The target is a helicase associated domain-containing protein from Microbacterium humi, or possibly one domain of it. The binding site is a polar, heavily charged surface of helices and loops, and the binder is a nanobody, numbered sequentially along its chain rather than by an antibody scheme.

Target sequence: MQNDVQILIGQFLNASDGTSRAFAEAEQAFHRGVETQGSRRMRRWVATVNCLDRFVLAERRMPRENRRLAPGEIGEQEKSLASWVRYQRRPATRNGHCEYQSRRLEIVDGFQWDPLGEAQRELATQYAEFFTRFGRAPRYRAEAPEERRLANWAAKRRQLAMRGALSAQEVERLRAAGVPVPRRRR

Starting nanobody: QVQLVESGGGPVEAGGSLRLSCAASGRTLGLKQMAWFRQAPGKEREFLSVLSLSFGSTSIADSVKGRFTMSRDPAKITVYLQMNGLKPEDTAVYYCAATRRYLGYLGLKDSDFADWGQGTQVTVSS

Predicted starting complex, target first:
């Protein structure tokens, strides 16, 4: 168990939020190997987040459930962890977390609440900075792989925007980054 | 938590060179960028350089461009600052910093970074 988990437990053992306190107590008992109190759902949640920590420590990556791979390329335990992580990210599930649960997930190495959105924001930033540095858009046939990646990304995002597959906010972020997305005519 | 440990500082004569190292350990999987800052006595921390851990690309502050180069060890989460043509005004404590948010390369300030090393002293004599 990493020092961050012990610090988090300590922060919540005296918390006024009774649910967060109960989770901290359940996790402390879990690590001490003593009989835990608290609901079966609470104990299962604590066991699962610790299983995730152990996976990340051993594999040095988040678990995968890539459905495009052939059956059997990812073990059932790894798929179960990946599915559990995706479930924690769902807005309704996230909104139902106590503060301890939210903070506990945030200290799992490599965990992100919105990994796909973060990736899109990172690429938008890189695209904007490319234009600032070079005075031109990234080119599809550039020698540098990073430049080709930005050009291909922008083309795909523009395609999605033109089909109406992106929210208005997403389209505005693309325009702010310098991706040429036509506005509706008239 | 992540720990950042700087090394390679020390005394050096003007015109000389040093290579600083910063090794990251602990919860390193989510780190996105690492940076070098310095702080001379009585001055604010000054941004020097940033590196993307995913892409390996770097940016160097104009004040040290051409003299300082940032790089990384591809096998581990370790970054370097190669400092050439050192001047007495380069005398400072040099800090390593890291972030889990991709910040880009422009307009970076010390408040943008959540994790810091303890610093290593560089002293350039005339």
């Amino acid at each position: 168990m990493q020092n961050d988990v012990q610090i988090l437990i300590g922060q919540f053992l005296n918390a006024s939020d009774g649910t967060s306190r109960a989770f901290a107590e359940a996790e402390q008992a879990f690590h001490r190997g003593v009989e835990t109190q608290g609901s079966r759902r609470m104990r299962r949640w604590v066991a699962t987040v610790n299983c995730l920590d152990r996976f990340v420590l051993a594999e040095r990556r988040m678990p995968r459930e890539n459905r495009r791979l052939a059956p059997g390329e990812i073990g059932e335990q790894e798929k179960s962890l990946a599915s559990w992580v995706r479930y924690q990210r769902r807005p309704a599930t996230r909104n139902g977390h106590c503060e301890y649960q939210s903070r506990r997930l945030e200290i799992v190495d490599g965990f992100q609440w919105d990994p796909l959105g973060e990736a899109q924001r990172e690429l938008a930033t890189q695209y904007a900075e490319f234009f600032t540095r070079f005075g031109r858009a990234p080119r599809y046939r550039a020698e540098a792989p990073e430049e080709r990646r930005l050009a291909n990304w922008a083309a795909k995002r523009r395609q999605l925007a033109m089909r109406g597959a992106l929210s208005a906010q997403e389209v505005e972020r693309l325009r702010a980054a310098g991706v040429p997305v036509p506005r509706r005519r008239r | 938590q992540v720990q950042l440990v700087e090394s390679g500082g020390g005394p050096v004569e003007a015109g000389g060179s040093l290579r600083l190292s910063c090794a990251a350990s602990g919860r390193t999987l989510g780190l996105k960028q690492m940076a070098w800052f310095r702080q001379a006595p009585g001055k604010e921390r000054e941004f020097l350089s940033v590196l993307s851990l995913s892409f390996g690309s770097t940016s160097i502050a104009d004040s040290v461009k051409g003299r300082f180069t940032m790089s990384r060890d591809p096998a581990k989460i370790t970054v370097y600052l190669q400092m050439n043509g050192l001047k007495p005004e380069d005398t400072a404590v040099y800090y390593c910093a890291a972030t889990r948010r991709y910040l880009g390369y422009l307009g970076l300030k010390d408040s943008d970074f959540a994790d810091w090393g303890q610093g290593t002293q560089v002293t350039v004599s005339s």

At the start, the nanobody's CDR1 lies against target loops bearing Arg60, Arg61 and Asp109, while CDR2 and CDR3 meet a helix bearing Glu122, Gln126 and Glu129. The structures, and the effect of every sequence change, are inferred from computed predictions rather than measured.

## Round 1: positions 55, 103 and 106

Phe55→Leu + Leu103→Met + Leu106→Asn ranks far lower than the starting design. In the starting complex, Phe55 of CDR2 rests on the target's Gln126. In CDR3, Leu103 only grazes target Glu129, while Leu106 lies against Glu129 and Thr132 and hydrogen-bonds to Glu129 through its backbone. The variant cannot be placed reliably, so its contacts are unknown.

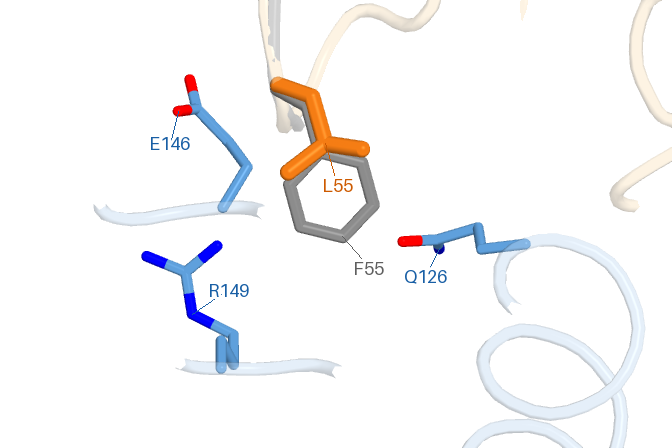
Phe55→Leu overlaid on the earlier pose near target Gln126, Glu146 and Arg149, with the old side chain gray, the new one orange and target residues blue. These views use one predicted model apiece and draw its polar contacts as dashes; the discussion ignores those that don't recur across predictions.

## Round 2: positions 55, 102 and 104

Phe55→His + Tyr102→Arg + Gly104→Arg is a much poorer predicted binder, with no dependable pose. Arginines might seem suited to an acidic helix, but one replaces the CDR3 ring lying across target Glu122, Thr125 and Gln126, and the other adds bulk where glycine just brushes the surface. The starting design stays.

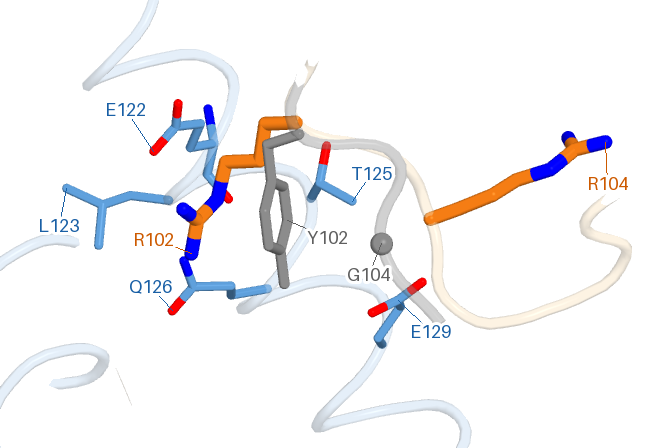
Tyr102→Arg and Gly104→Arg overlaid on the earlier pose near target Glu122, Thr125, Gln126 and Glu129.

## Round 3: positions 26, 55 and 105

Gly26→Gln + Phe55→Tyr + Tyr105→Ser ranks higher and becomes the best design so far. Tyr55 keeps the packing on target Gln126 and now also packs against and hydrogen-bonds to Glu122. Ser105 retains the backbone bond to target Glu129, trading ring packing for side-chain hydrogen bonds to Glu129 and Arg133. Gln26, in CDR1, makes no lasting contact. The newly bonded hydroxyls plausibly suit this polar helix, though no mutation is tested alone.

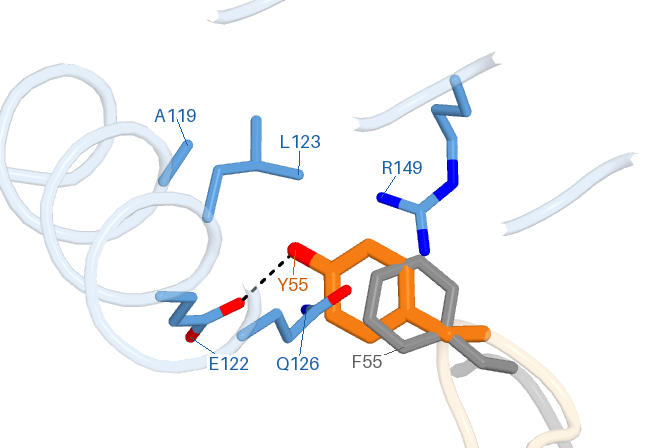
Phe55→Tyr near target Glu122, Gln126 and Arg149.

## Round 4: positions 55 and 105

Tyr55→Leu + Ser105→Leu is predicted to weaken binding and is set aside. Leu55 loses the bond to target Glu122 and hardly reaches Gln126. Leu105 packs on target Glu129 and keeps its backbone bond, but cannot make serine's side-chain bonds. The binder's Leu106 also lets go of Glu129, while Tyr102 gains a hydrogen bond to it. Nonpolar packing seems a poor substitute for the hydroxyls.

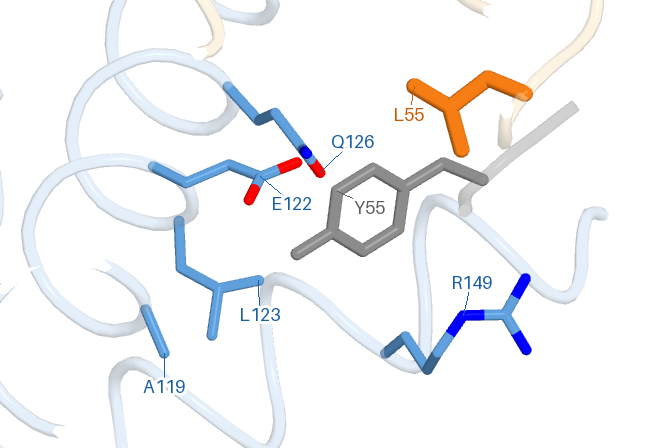
Tyr55→Leu near target Glu122, Gln126 and Arg149.

## Round 5: positions 27 and 106

With Arg27→His + Leu106→Glu, predicted affinity decreases sharply and no reliable pose emerges. Arg27, in CDR1, forms a salt bridge with target Asp4 and hydrogen-bonds to Gln2 and the backbone of Ile107. Histidine is shorter and mostly uncharged, and Glu106 would bring a negative charge beside target Glu129. Either could be costly.

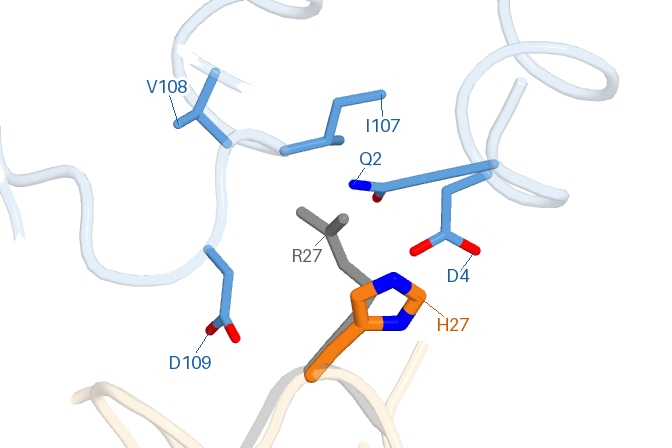
Arg27→His overlaid on the earlier pose near target Gln2, Asp4, Ile107 and Asp109.

## Round 6: positions 29, 105 and 106

Leu29→Trp + Ser105→Thr + Leu106→Val ranks far lower, and its placement is uncertain. Leu29, in CDR1, nestles against target Arg60, Arg61, Asp109 and Gly110, where tryptophan may be too large. Threonine and valine both branch close to the backbone, which could disturb the CDR3 stretch that holds target Glu129.

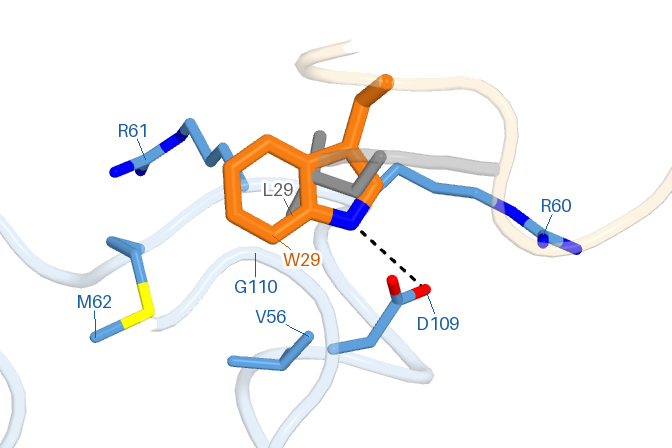
Leu29→Trp near target Arg60, Arg61, Asp109 and Gly110.

## Round 7: positions 55, 105 and 106

Tyr55→Phe + Ser105→Tyr + Leu106→Glu is predicted to weaken binding greatly. The first two mutations restore the starting residues, undoing the changes that brought side-chain bonds to target Glu122, Glu129 and Arg133. The third again puts an acid beside Glu129. Without a trustworthy pose, repulsion there remains a conjecture.

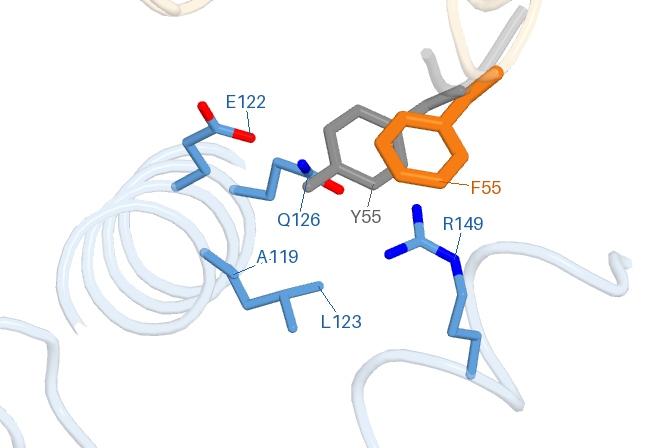
Tyr55→Phe overlaid on the earlier pose near target Glu122, Gln126 and Arg149.

## Round 8: positions 30 and 102

Gly30→Asp + Tyr102→Gly gives a far poorer predicted binder that finds no settled position. Gly30 sits at the edge of target Asp109 and Gly110, so aspartate would bring like charges together. Glycine at 102 removes the whole side chain covering target Glu122, Thr125 and Gln126.

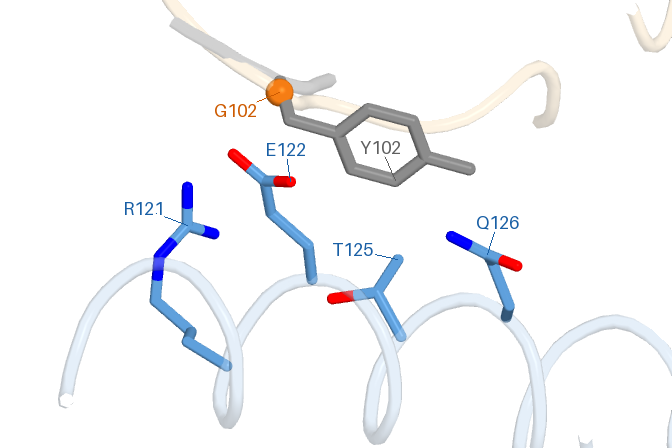
Tyr102→Gly overlaid on the earlier pose near target Glu122, Thr125 and Gln126.

## Round 9: positions 27, 28 and 106

Arg27→Trp + Thr28→Lys + Leu106→Asn also ranks far lower, without a credible pose. Tryptophan cannot replace the salt bridge to target Asp4. Thr28 bonds to target Asp109 through its backbone, and lysine there would bring positive charge near Arg60. Asn106 offers less nonpolar surface to target Thr132. The round 3 design remains the best so far.

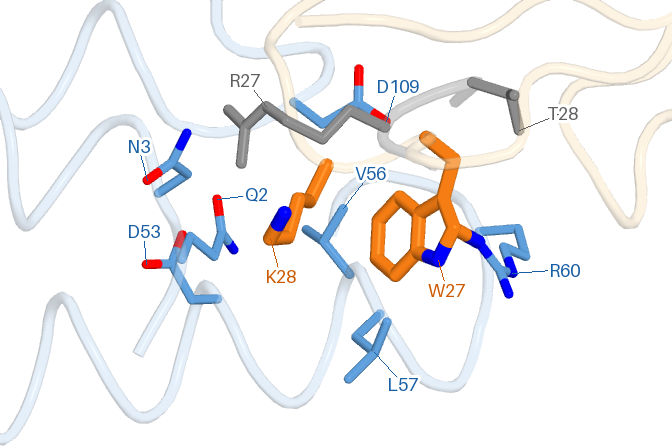
Arg27→Trp and Thr28→Lys near target Gln2, Asp53, Arg60 and Asp109.

## Round 10: positions 29 and 59

Predicted affinity increases with Leu29→Ile + Ser59→Gly, and both mutations are carried forward. Ile29 keeps the packing on target Arg60, Arg61 and Asp109 and the backbone bond to Asp109, but no longer rests on Gly110. In CDR2, Gly59 gives up serine's faint touch on target Arg133. These contacts do not explain the gain. In this design Tyr55 also hydrogen-bonds to target Gln126, and Ser105 bonds only to Glu129.

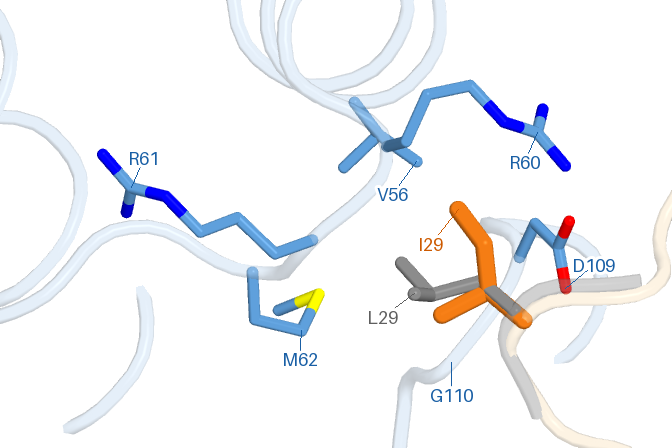
Leu29→Ile near target Arg60, Arg61, Asp109 and Gly110.

## Round 11: positions 105, 106 and 107

Ser105→Tyr + Leu106→Phe + Gly107→Ser ranks far below the best design so far. The rings pack on target Glu129, and Phe106 on Thr132, but the hydrogen bonds from these positions to Glu129 disappear. Ser107, like the glycine, makes no lasting contact. Elsewhere the binder's Gly30 loses its backbone bond to target Asp109. New links from Arg101 to target Glu118 and from Tyr102 to target Glu129 apparently fail to compensate.

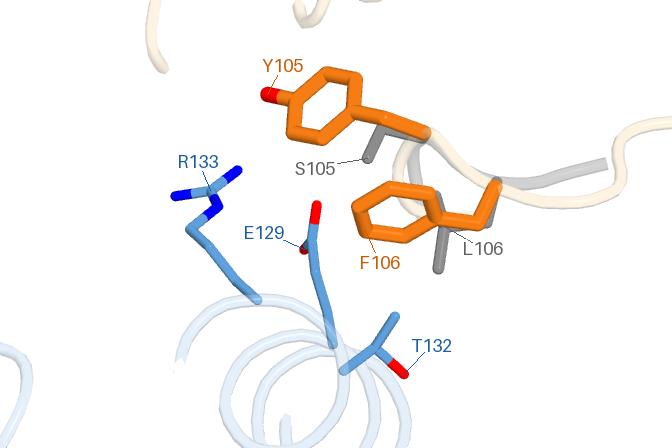
Leu106→Phe and Ser105→Tyr near target Glu129, Thr132 and Arg133.

## Round 12: positions 29 and 106

Ile29→Leu + Leu106→Ser is a much poorer predicted binder and cannot be placed with confidence. Leucine at 29 has already fitted against the target's Arg60 loop in earlier designs, so suspicion falls more on Ser106, which has little side chain to lay against target Glu129 and Thr132.

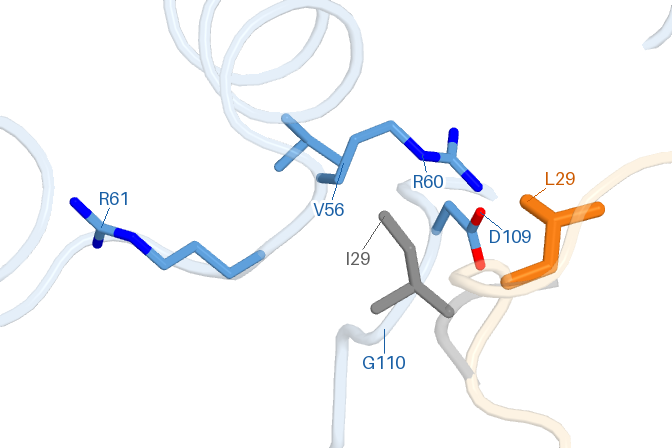
Ile29→Leu overlaid on the earlier pose near target Arg60, Arg61 and Asp109.

## Round 13: positions 32, 55 and 100

For Lys32→Arg + Tyr55→Trp + Arg100→Tyr, predicted affinity decreases steeply and the pose is unresolved. Lys32 in CDR1 forms a salt bridge with target Glu122, and Arg100 in CDR3 forms one with target Asp109. Arg32 preserves the charge, but Tyr100 does not, and Trp55 lacks the hydroxyl that reaches target Glu122 and Gln126.

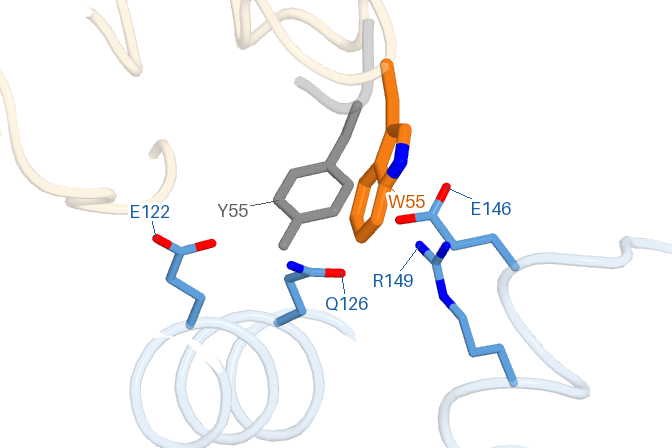
Tyr55→Trp overlaid on the earlier pose near target Glu122, Gln126 and Arg149.

## Round 14: positions 27 and 102

Arg27→Ile + Tyr102→Met ranks far lower, again with no convincing pose. Isoleucine's side chain can make none of arginine's polar links to target Gln2, Asp4 and Ile107. Methionine swaps a flat ring for a flexible chain, which may cover the target helix around Thr125 less well.

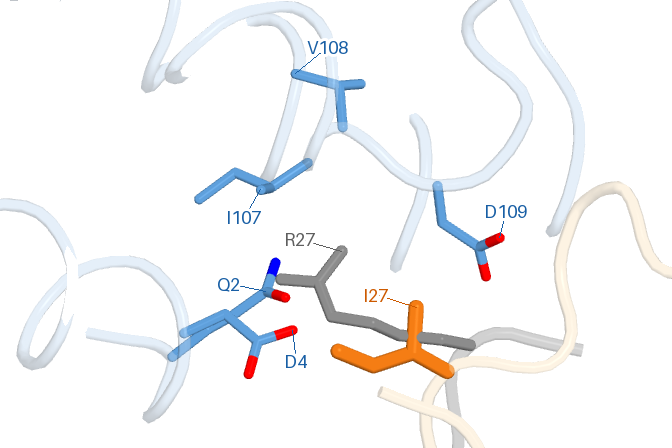
Arg27→Ile overlaid on the earlier pose near target Gln2, Asp4, Ile107 and Asp109.

## Round 15: positions 29, 102 and 106

Ile29→Arg + Tyr102→Phe + Leu106→Gly is predicted to weaken binding severely, leaving the placement in doubt. Arg29 would face target Arg60 and Arg61, and Gly106 has no side chain to rest on target Thr132. Phe102 keeps the ring, so in this company we learn little about whether that tyrosine's hydroxyl matters.

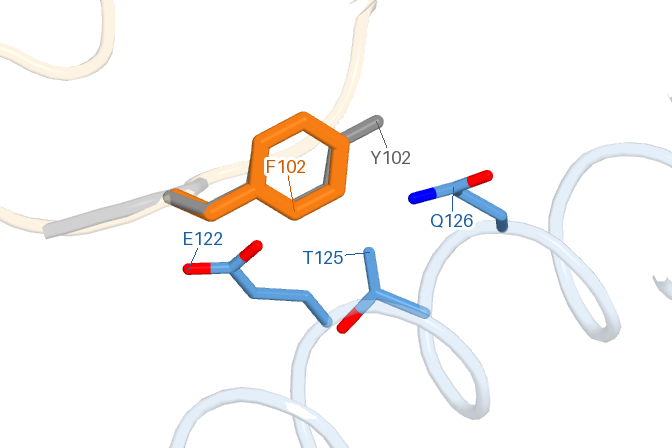
Tyr102→Phe overlaid on the earlier pose near target Glu122, Thr125 and Gln126.

## Round 16: positions 28, 55 and 58

Thr28→Tyr + Tyr55→Phe + Thr58→Val makes a far poorer predicted binder, with no reliable complex to inspect. Thr28 hydrogen-bonds to target Arg60 in the best design so far, a fit that bulky tyrosine may not reproduce. Phe55 forfeits the hydroxyl bonds to target Glu122 and Gln126, while Thr58 in CDR2 only skims target Arg133.

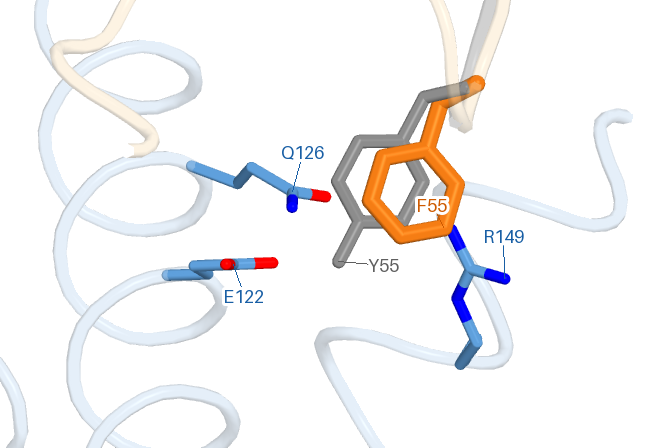
Tyr55→Phe overlaid on the earlier pose near target Glu122, Gln126 and Arg149.

## Round 17: positions 29 and 106

Ile29→Leu + Leu106→Tyr ranks lower and is not kept. Leu29 retains isoleucine's contacts and regains target Gly110. Tyr106 still packs on target Glu129, and now also packs against and hydrogen-bonds to Arg133, but it loses Thr132 and the backbone bond to Glu129. That may be a poor trade, although the change at 29 could contribute.

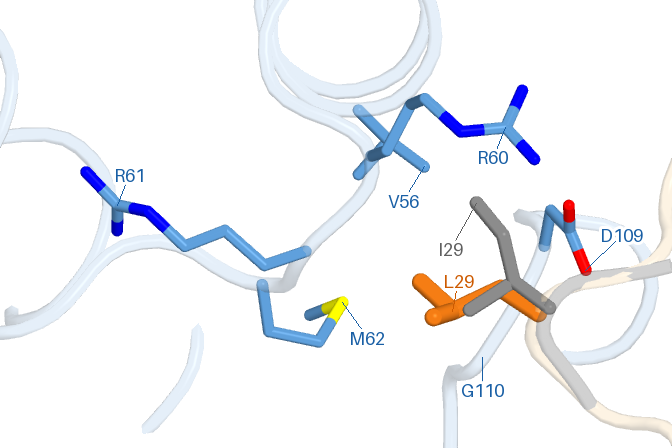
Ile29→Leu near target Arg60, Arg61, Asp109 and Gly110.

## Round 18: positions 29 and 55

With Ile29→Leu + Tyr55→Leu, predicted affinity decreases. Leu29 again adds contact with target Gly110. Leu55 rests on target Gln126 but cannot hydrogen-bond to it or to Glu122. As in round 4, losing the hydroxyl is a plausible cause, though not an isolated one.

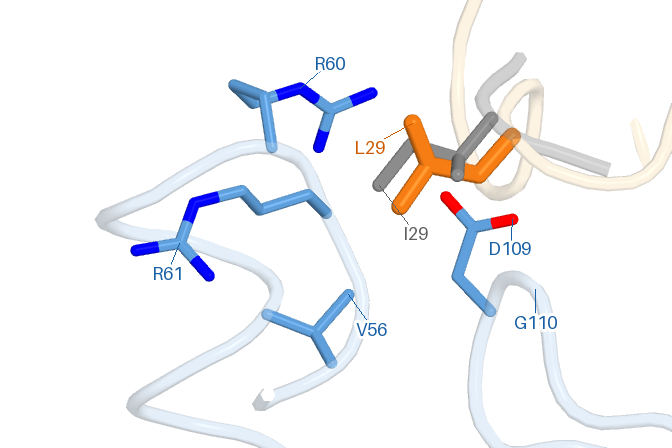
Ile29→Leu near target Val56, Arg60, Arg61 and Asp109.

## What this target wants

The best design overall comes from round 10 and carries Gly26→Gln + Leu29→Ile + Phe55→Tyr + Ser59→Gly + Tyr105→Ser. It ranks far higher than the start, and its predicted interface is moderately confident.

Final nanobody: QVQLVESGGGPVEAGGSLRLSCAASQRTIGLKQMAWFRQAPGKEREFLSVLSLSYGSTGIADSVKGRFTMSRDPAKITVYLQMNGLKPEDTAVYYCAATRRYLGSLGLKDSDFADWGQGTQVTVSS

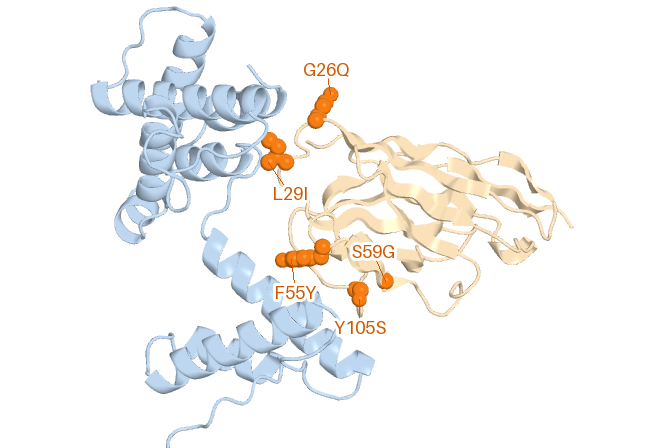
The whole final complex, with the target pale blue, the binder pale orange and the side chains that differ from the start as orange spheres.

Because mutations always come in groups, the preferences at single positions are inferences. On the target's loops, the predictions favor a CDR1 backbone that hydrogen-bonds to Asp109 through positions 28 to 30, with threonine at 28, a medium aliphatic side chain such as isoleucine at 29, and glycine at 30. They favor keeping the binder's positive charges opposite the target's acids: Arg27 with Asp4, Arg100 with Asp109 and Lys32 with Glu122.

Along the target helix, they favor tyrosine at 55 bonding to Glu122 and Gln126, the Tyr102 ring lying over Thr125, a small hydroxyl side chain, serine, at 105 bonding to Glu129, and leucine at 106 against Glu129 and Thr132. Every variant that replaces Leu106 ranks lower, whatever the new side chain. The predictions argue against placing acids beside target Asp109 or Glu129, putting bulk or positive charge against target Arg60 and Arg61, and trading the hydrogen bonds at binder positions 55, 105 and 106 for packing alone.